# Nanobody edits at an acidic surface of a Shewanella Hpt domain

The target is an Hpt domain-containing protein from Shewanella indica, and the sequence used may be just one of its domains. The site is a glutamate-rich surface formed by helices and adjoining loops.

Target sequence: MREQLLHELLNANEADLISLKSALKDGDEDKTKSIAHKIKGAAKIISATSIVKHCEQLEQAETLEEASVYLVTLSNSLEHLAGDIRSYLSSKKKEQMDFAI

Starting nanobody: QVQLQESGGGLVQAGSSLRLACAATGSILSSYNVGWYRQAPGKQRGMVAIIIKDGATGYADSVKGRFTISRDNAKNTVYLQMNSLKPEDTATYYCHAIDSGGRRGYSGSRHYWGQGTQVTVSS

Here is the predicted structure of the unmutated complex.
């Protein structure tokens, strides 16, 4: 159950990051800020404070160039979170196999 | 209106360092987002580094760990420290300043460019 929620979060964040990069490339301010808001909401649920901060910076950006800087920072934070989640899931799979033996 | 003047380019060997400077007149540069862009022959102009008004910075992946952008408000100047230069860093480097459009959003931004300075890195 928790593992399925984490898989869903990984997939959602990856899809949202792709859409965010596309929106920013298109200069679409409204879409860029809408996607940042969505990512922020999910990040608050899991208390990912760095991601919340970077999403807020992206929502408040006044220029395309500011948004581009914060997108890179957000992307790095999301990749770090993804690594942590995958490590956790990997350790849980190994734990289950050891237990079954 | 801000006017930008780049300096510090030149011909250097691979592994060398250079420091580019972008000096501004006509306005206070600290109220702008300032970036360095580069364009090699046959390539599109690409972002190298940017420093935004609040001091946050961004770098292209190809220069991370080698290049550092900084701001000296007393001299109204932005620098690009370029270490461990490679032949693929060869390009014309442009200073770029951006004034916010405020309520007009991203599309209301004003963009100012310097004339460029050549950096050539030989192997």
């Amino acid at each position: 159950m928790r593992e399925q929620l984490l898989h869903e979060l990984l997939n959602a964040n990856e899809a949202d990051l792709i859409s965010l990069k596309s929106a920013l490339k298109d200069g679409d301010e409204d879409k860029t800020k809408s996607i940042a808001h969505k990512i922020k909401g999910a990040a608050k649920i899991i208390s990912a404070t760095s991601i919340v901060k970077h999403c807020e910076q992206l929502e408040q950006a006044e220029t395309l160039e500011e948004a581009s800087v914060y997108l890179v920072t957000l992307s790095n934070s999301l990749e770090h979170l993804a690594g942590d989640i995958r490590s956790y899931l990997s350790s849980k799979k190994k734990e289950q196999m050891d237990f079954a033996i | 209106q801000v006017q930008l003047q780049e300096s510090g380019g030149g011909l250097v060997q691979a592994g060398s360092s250079l420091r580019l400077a972008c000096a501004a007149t006509g306005s206070i540069l600290s109220s702008y987002n300032v970036g360095w862009y580069r364009q090699a022959p046959g390539k599109q102009r690409g972002m190298v580094a940017i420093i935004i008004k609040d001091g946050a910075t961004g770098y292209a992946d190809s220069v991370k760990g080698r290049f550092t952008i900084s701001r000296d408000n007393a001299k109204n100047t932005v620098y690009l420290q370029m270490n461990s230069l490679k032949p693929e860093d060869t390009a014309t480097y442009y200073c770029h300043a951006i004034d916010s459009g405020g309520r007009r959003g991203y599309s209301g931004s004003r963009h100012y460019w310097g004339q460029g300075t050549q950096v050539t890195v030989s192997s």

All structures and binding effects described here come from computation, not experiment. Residues are numbered sequentially along each chain, without an antibody numbering scheme. Each step edits the baseline, meaning the best nanobody so far, and is compared with it.

## The CDR3 edge, CDR1 and CDR2

The first step, Ser109→Ile in CDR3, reduces predicted binding. The serine only grazes target Glu62 and Thr63, and the variant cannot be placed reliably on the target. A branched hydrocarbon may suit this polar edge poorly.

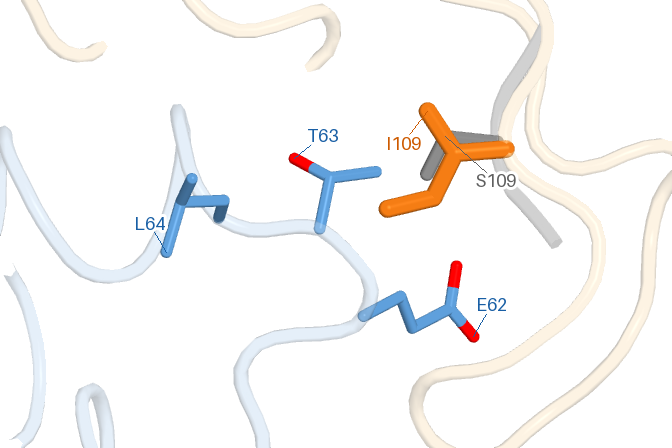
Ser109→Ile is overlaid on the baseline pose, with the old side chain gray, the new one orange, and target Glu62, Thr63 and Leu64 blue. The close-ups each come from a single predicted structure, whose polar contacts are dashed; the description keeps to bonds found in a majority of the models.

Asn33→Tyr + His111→Phe comes out behind in the prediction. Asn33 in CDR1 hydrogen-bonds to target Thr63 and Glu66, while His111 in CDR3 lightly contacts target Glu65. No dependable complex emerges. Tyrosine may crowd the space that asparagine occupies, but the two edits cannot be separated.

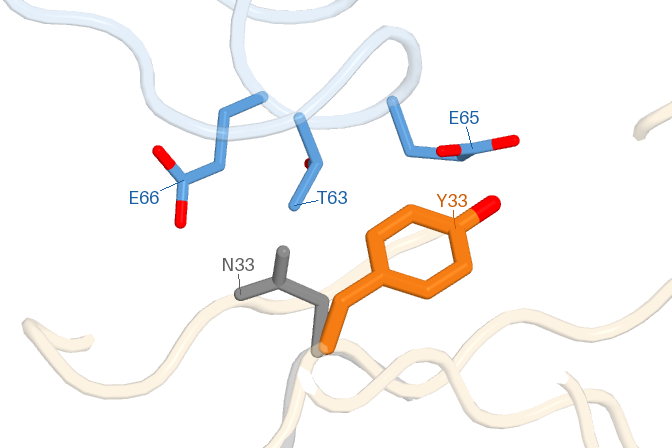
Asn33→Tyr is overlaid on the baseline pose beside target Thr63, Glu65 and Glu66.

Ile50→Pro + Ile52→Leu is predicted to be damaging. Between them, these CDR2 isoleucines cover target Glu65, Glu66, Val69 and Tyr70. The variant's placement is uncertain; proline, which lacks a backbone amide hydrogen, may disturb the strand carrying both residues.

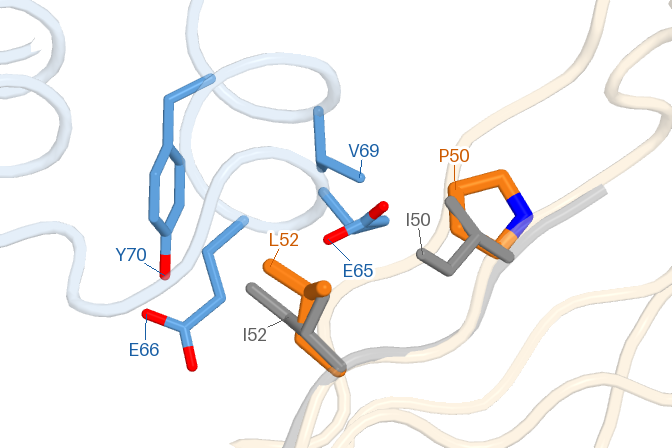
Ile50→Pro + Ile52→Leu is overlaid on the baseline pose with target Glu65, Glu66, Val69 and Tyr70.

## CDR3 position 106

Tyr106→Ile brings a large predicted loss. The tyrosine rests against target Glu29, Lys33, Glu62, Thr63 and Leu64, and its backbone hydrogen-bonds to that same Glu29. Isoleucine yields no trustworthy arrangement, plausibly because a short, branched chain cannot replace a broad ring.

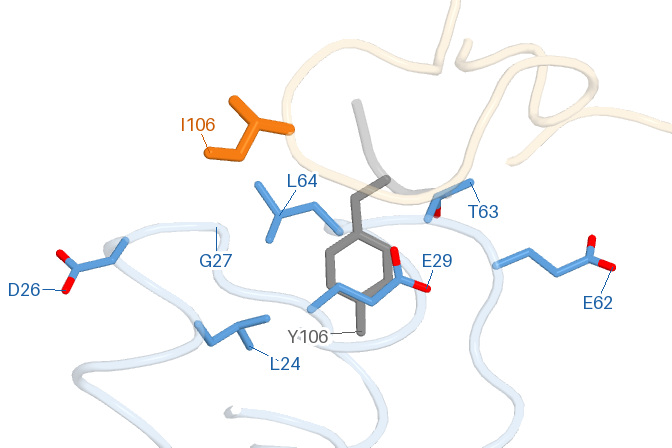
Tyr106→Ile is overlaid on the baseline pose near target Leu24, Glu29, Glu62, Thr63 and Leu64.

Tyr106→Trp brings a large predicted gain and replaces the starting design as the baseline. Tryptophan keeps the tyrosine's contacts, extends to target Leu24, Gly27, Thr32 and Ala67, and hydrogen-bonds to the backbone of target Ala61. The larger indole appears to fill the space between the helices more completely while supplying a well-placed donor.

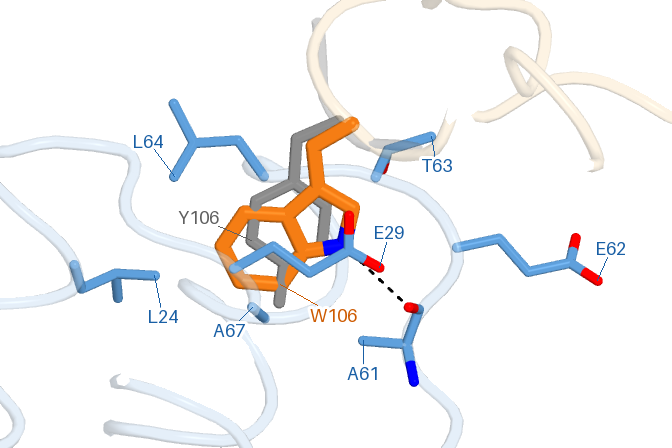
Tyr106→Trp is shown among target Leu24, Glu29, Ala61, Glu62, Thr63, Leu64 and Ala67.

## The target surface from Glu62 to Tyr70

With Asp54→Gly + Ser100→Thr, predicted binding is reduced. Threonine sits more closely than serine against target Glu62 and Thr63, but glycine gives up a CDR2 hydrogen bond to target Tyr70. Target Glu66 also loses its packing with binder Asn33 and its salt bridge with binder Lys53. These losses may outweigh the added CDR3 contact.

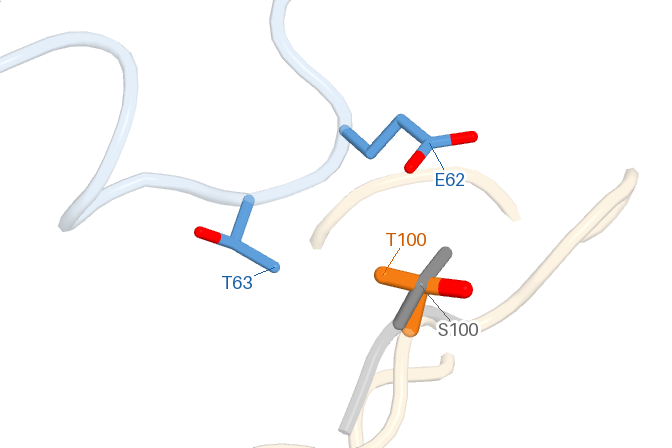
Ser100→Thr is shown beside target Glu62 and Thr63.

Asn33→Ser improves predicted binding and is carried forward. Asparagine hydrogen-bonds to target Thr63 and Glu66, whereas serine scarcely reaches them. The contacts therefore do not explain the gain, though a smaller residue might let its neighbors settle more easily.

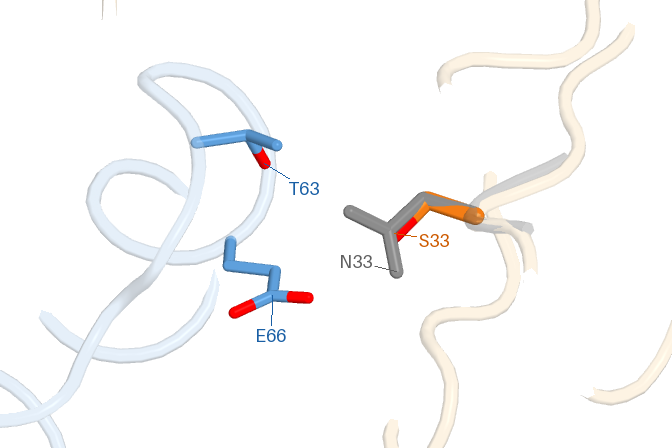
Asn33→Ser is shown with target Thr63 and Glu66.

Ile50→Leu leaves predicted binding essentially unchanged, so isoleucine stays. In this baseline it lies against target Glu65, and leucine also reaches target Val69. Either aliphatic shape seems adequate, with no evident benefit from the extra contact.

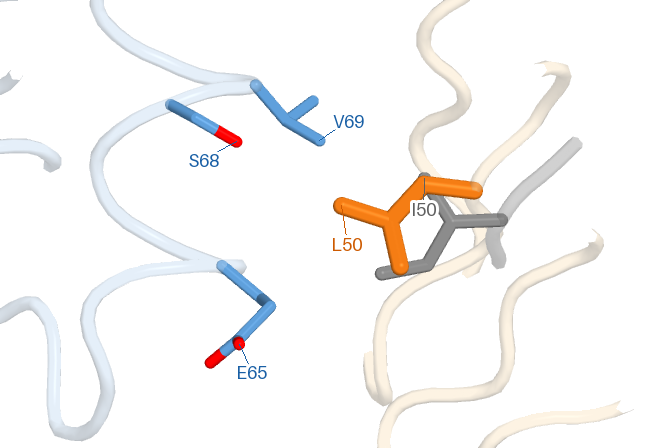
Ile50→Leu is shown near target Glu65, Ser68 and Val69.

Ile52→Leu + Asp54→Gln comes out ahead in the prediction, and both edits enter the baseline. Leucine preserves the packing against target Glu66, Val69 and Tyr70. Binder position 54 switches its hydrogen bond from target Tyr70 to Glu66, which loses its salt bridge with binder Lys53. Removing a negative charge near an acidic surface may help, although neither edit is tested alone.

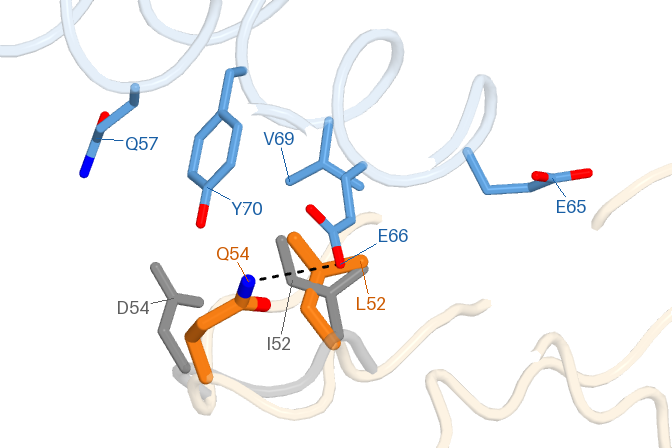
Ile52→Leu + Asp54→Gln is shown with target Gln57, Glu65, Glu66, Val69 and Tyr70.

Thr57→Val is predicted to be tolerated, with no clear change, and is not adopted. Both side chains merely brush target Val69, suggesting that the hydroxyl at this peripheral CDR2 position matters little.

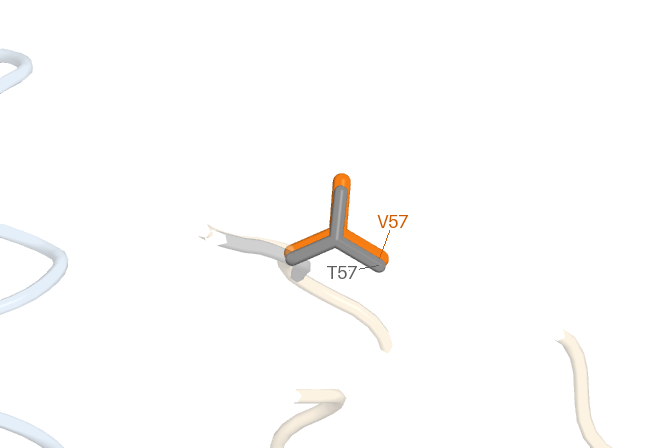
Thr57→Val is shown with no target residue near enough to draw.

Asp99→Asn + Ser100→Arg gives a predicted loss. Binder position 99 remains in marginal contact with target Thr63. Arginine, like serine in this baseline, lies against target Glu62, and it forms no salt bridge despite its charge. The hydrogen bond from binder Gln54 to target Glu66 disappears, which may contribute.

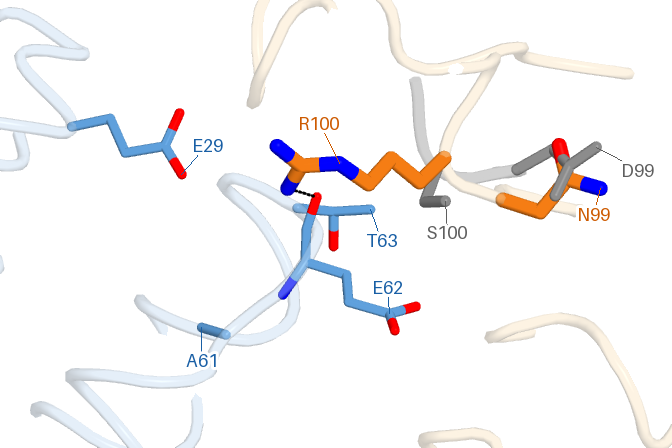
Asp99→Asn + Ser100→Arg is shown near target Glu29, Ala61, Glu62 and Thr63.

After Ser33→Asp, predicted binding is about the same, and serine is retained. Aspartate adds a hydrogen bond to target Thr63 and presses against target Glu66, which regains its salt bridge with binder Lys53. Repulsion between the adjacent carboxylates may cancel these additions.

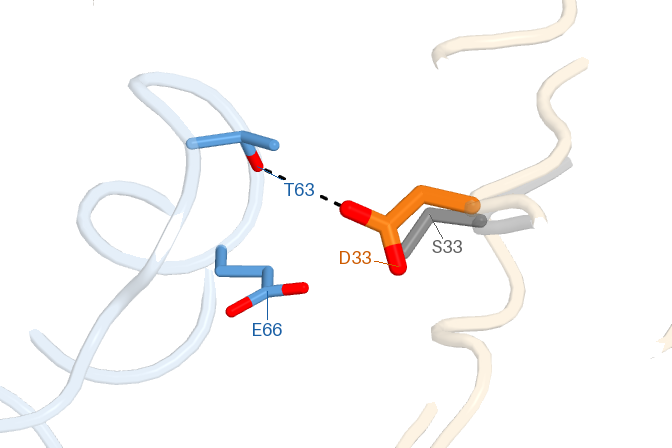
Ser33→Asp is shown beside target Thr63 and Glu66.

## CDR2 and the flanks of CDR3

Leu52→Ile + Ser100→Phe sharply reduces predicted binding. In the baseline, Leu52 meets target Glu66, Val69 and Tyr70, and Ser100 meets target Glu62; the variant has no well-defined bound position. Because earlier baselines accommodate Ile52, the bulky phenylalanine is the likelier cause.

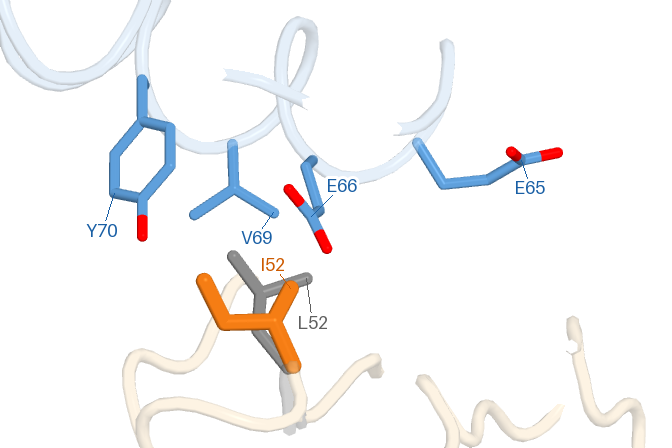
Leu52→Ile is overlaid on the baseline pose with target Glu65, Glu66, Val69 and Tyr70.

Gly105→His + Ser109→Asn falls behind the baseline in the prediction. Histidine, like glycine, only skims target Glu29. Asn109 turns a faint contact into a hydrogen bond with the backbone of target Glu62, and binder Ser100 also gains a hydrogen bond to that residue. These contacts leave the loss unexplained.

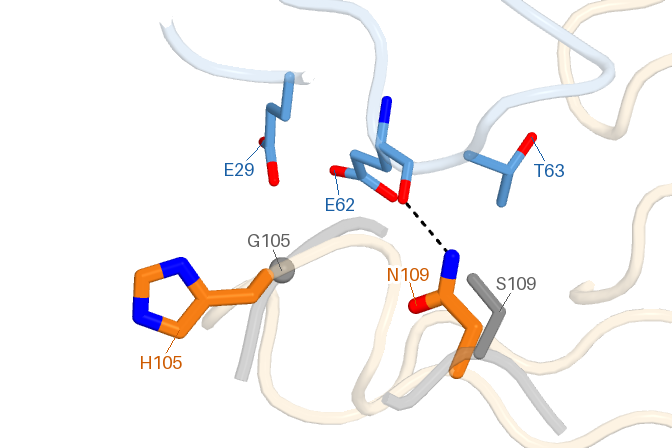
Gly105→His + Ser109→Asn is shown with target Glu29, Glu62 and Thr63.

Ala56→Gln + Ser100→Asp is predicted to be severely damaging. Ala56 lies at the fringe of target Val69 and Tyr70, while Ser100 directly adjoins target Glu62. The variant cannot be positioned with confidence. Repulsion between aspartate and that glutamate is plausible, though the longer glutamine may also interfere.

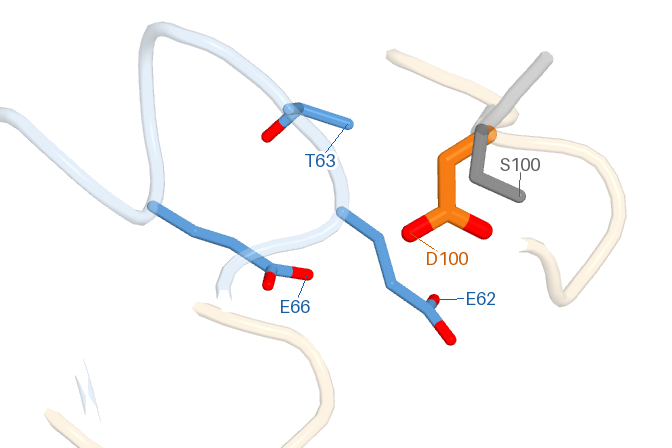
Ser100→Asp is overlaid on the baseline pose near target Glu62, Thr63 and Glu66.

Lys53→Tyr + Ser109→Ala lowers predicted binding. Tyrosine replaces the lysine's salt bridge to target Glu62 with a glancing contact, and alanine remains peripheral, near target Thr63. Binder Ser100 gains a hydrogen bond to target Glu62, which may be too little to replace the charge pair.

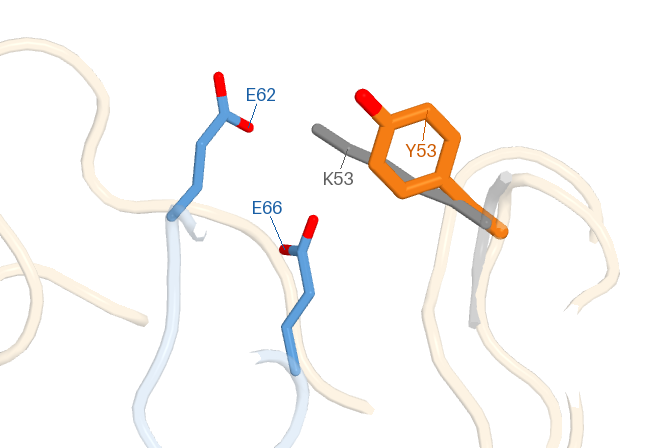
Lys53→Tyr is shown beside target Glu62 and Glu66.

Leu52→Asp + Gln54→Gly comes out far behind in the prediction. The edits remove both the leucine covering target Glu66, Val69 and Tyr70 and the amide hydrogen-bonded to that Glu66. No reliable complex results, perhaps because a carboxylate is poorly suited to a patch that is both acidic and partly hydrophobic.

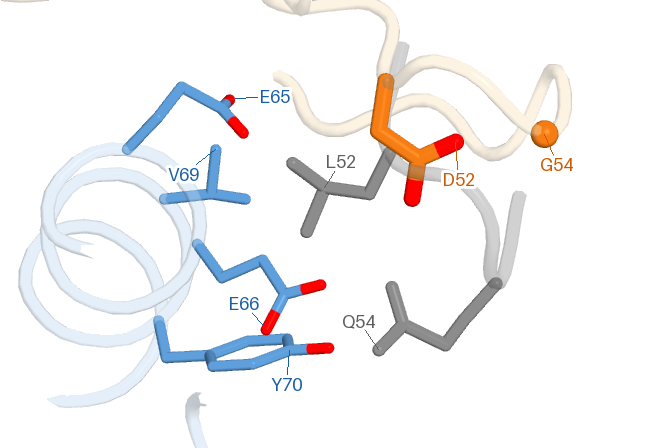
Leu52→Asp + Gln54→Gly is overlaid on the baseline pose with target Glu65, Glu66, Val69 and Tyr70.

## The whole interface

The best design overall carries Asn33→Ser + Ile52→Leu + Asp54→Gln + Tyr106→Trp. Its predicted binding is greatly improved over the start, and its interface is modelled with confidence.

Final nanobody: QVQLQESGGGLVQAGSSLRLACAATGSILSSYSVGWYRQAPGKQRGMVAIILKQGATGYADSVKGRFTISRDNAKNTVYLQMNSLKPEDTATYYCHAIDSGGRRGWSGSRHYWGQGTQVTVSS

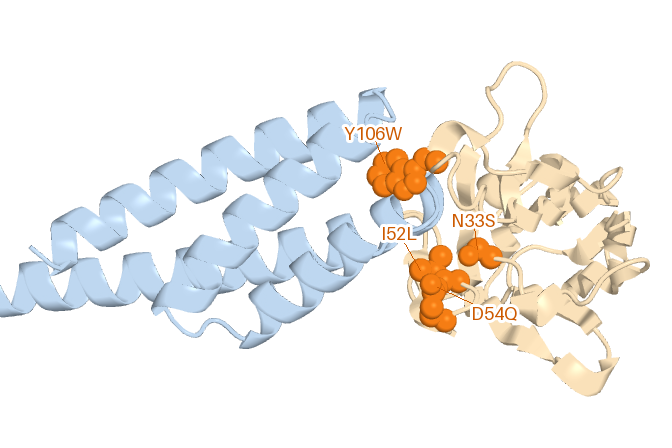
The final complex shows the target in pale blue and the binder in pale orange, with side chains that differ from the start as orange spheres.

Above all, the predictions favor tryptophan at binder position 106, where it packs broadly and, in the final model, hydrogen-bonds to target Glu29 and the Ala61 backbone. They also favor aliphatic residues at binder positions 50 and 52, along the target helix from Glu65 to Tyr70. Binder Ile98 adds packing against target Thr63 and Glu65 but is never varied.

Around this core, the preferred binder has lysine at 53 to pair with target Glu62, a neutral amide at 54 facing target Glu66, and small polar residues at 33 and 100.

The clearest thing to avoid is trading the aromatic ring at binder position 106 for a small branched chain, and isoleucine at 109 is also disfavored. Less certainly, because the evidence comes from paired edits, the predictions argue against proline at 50, aspartate at 52, glycine at 54, tyrosine at 33 or 53, and bulky or charged residues at 100. Extra hydrogen bonds at the rim do not by themselves ensure better predicted binding.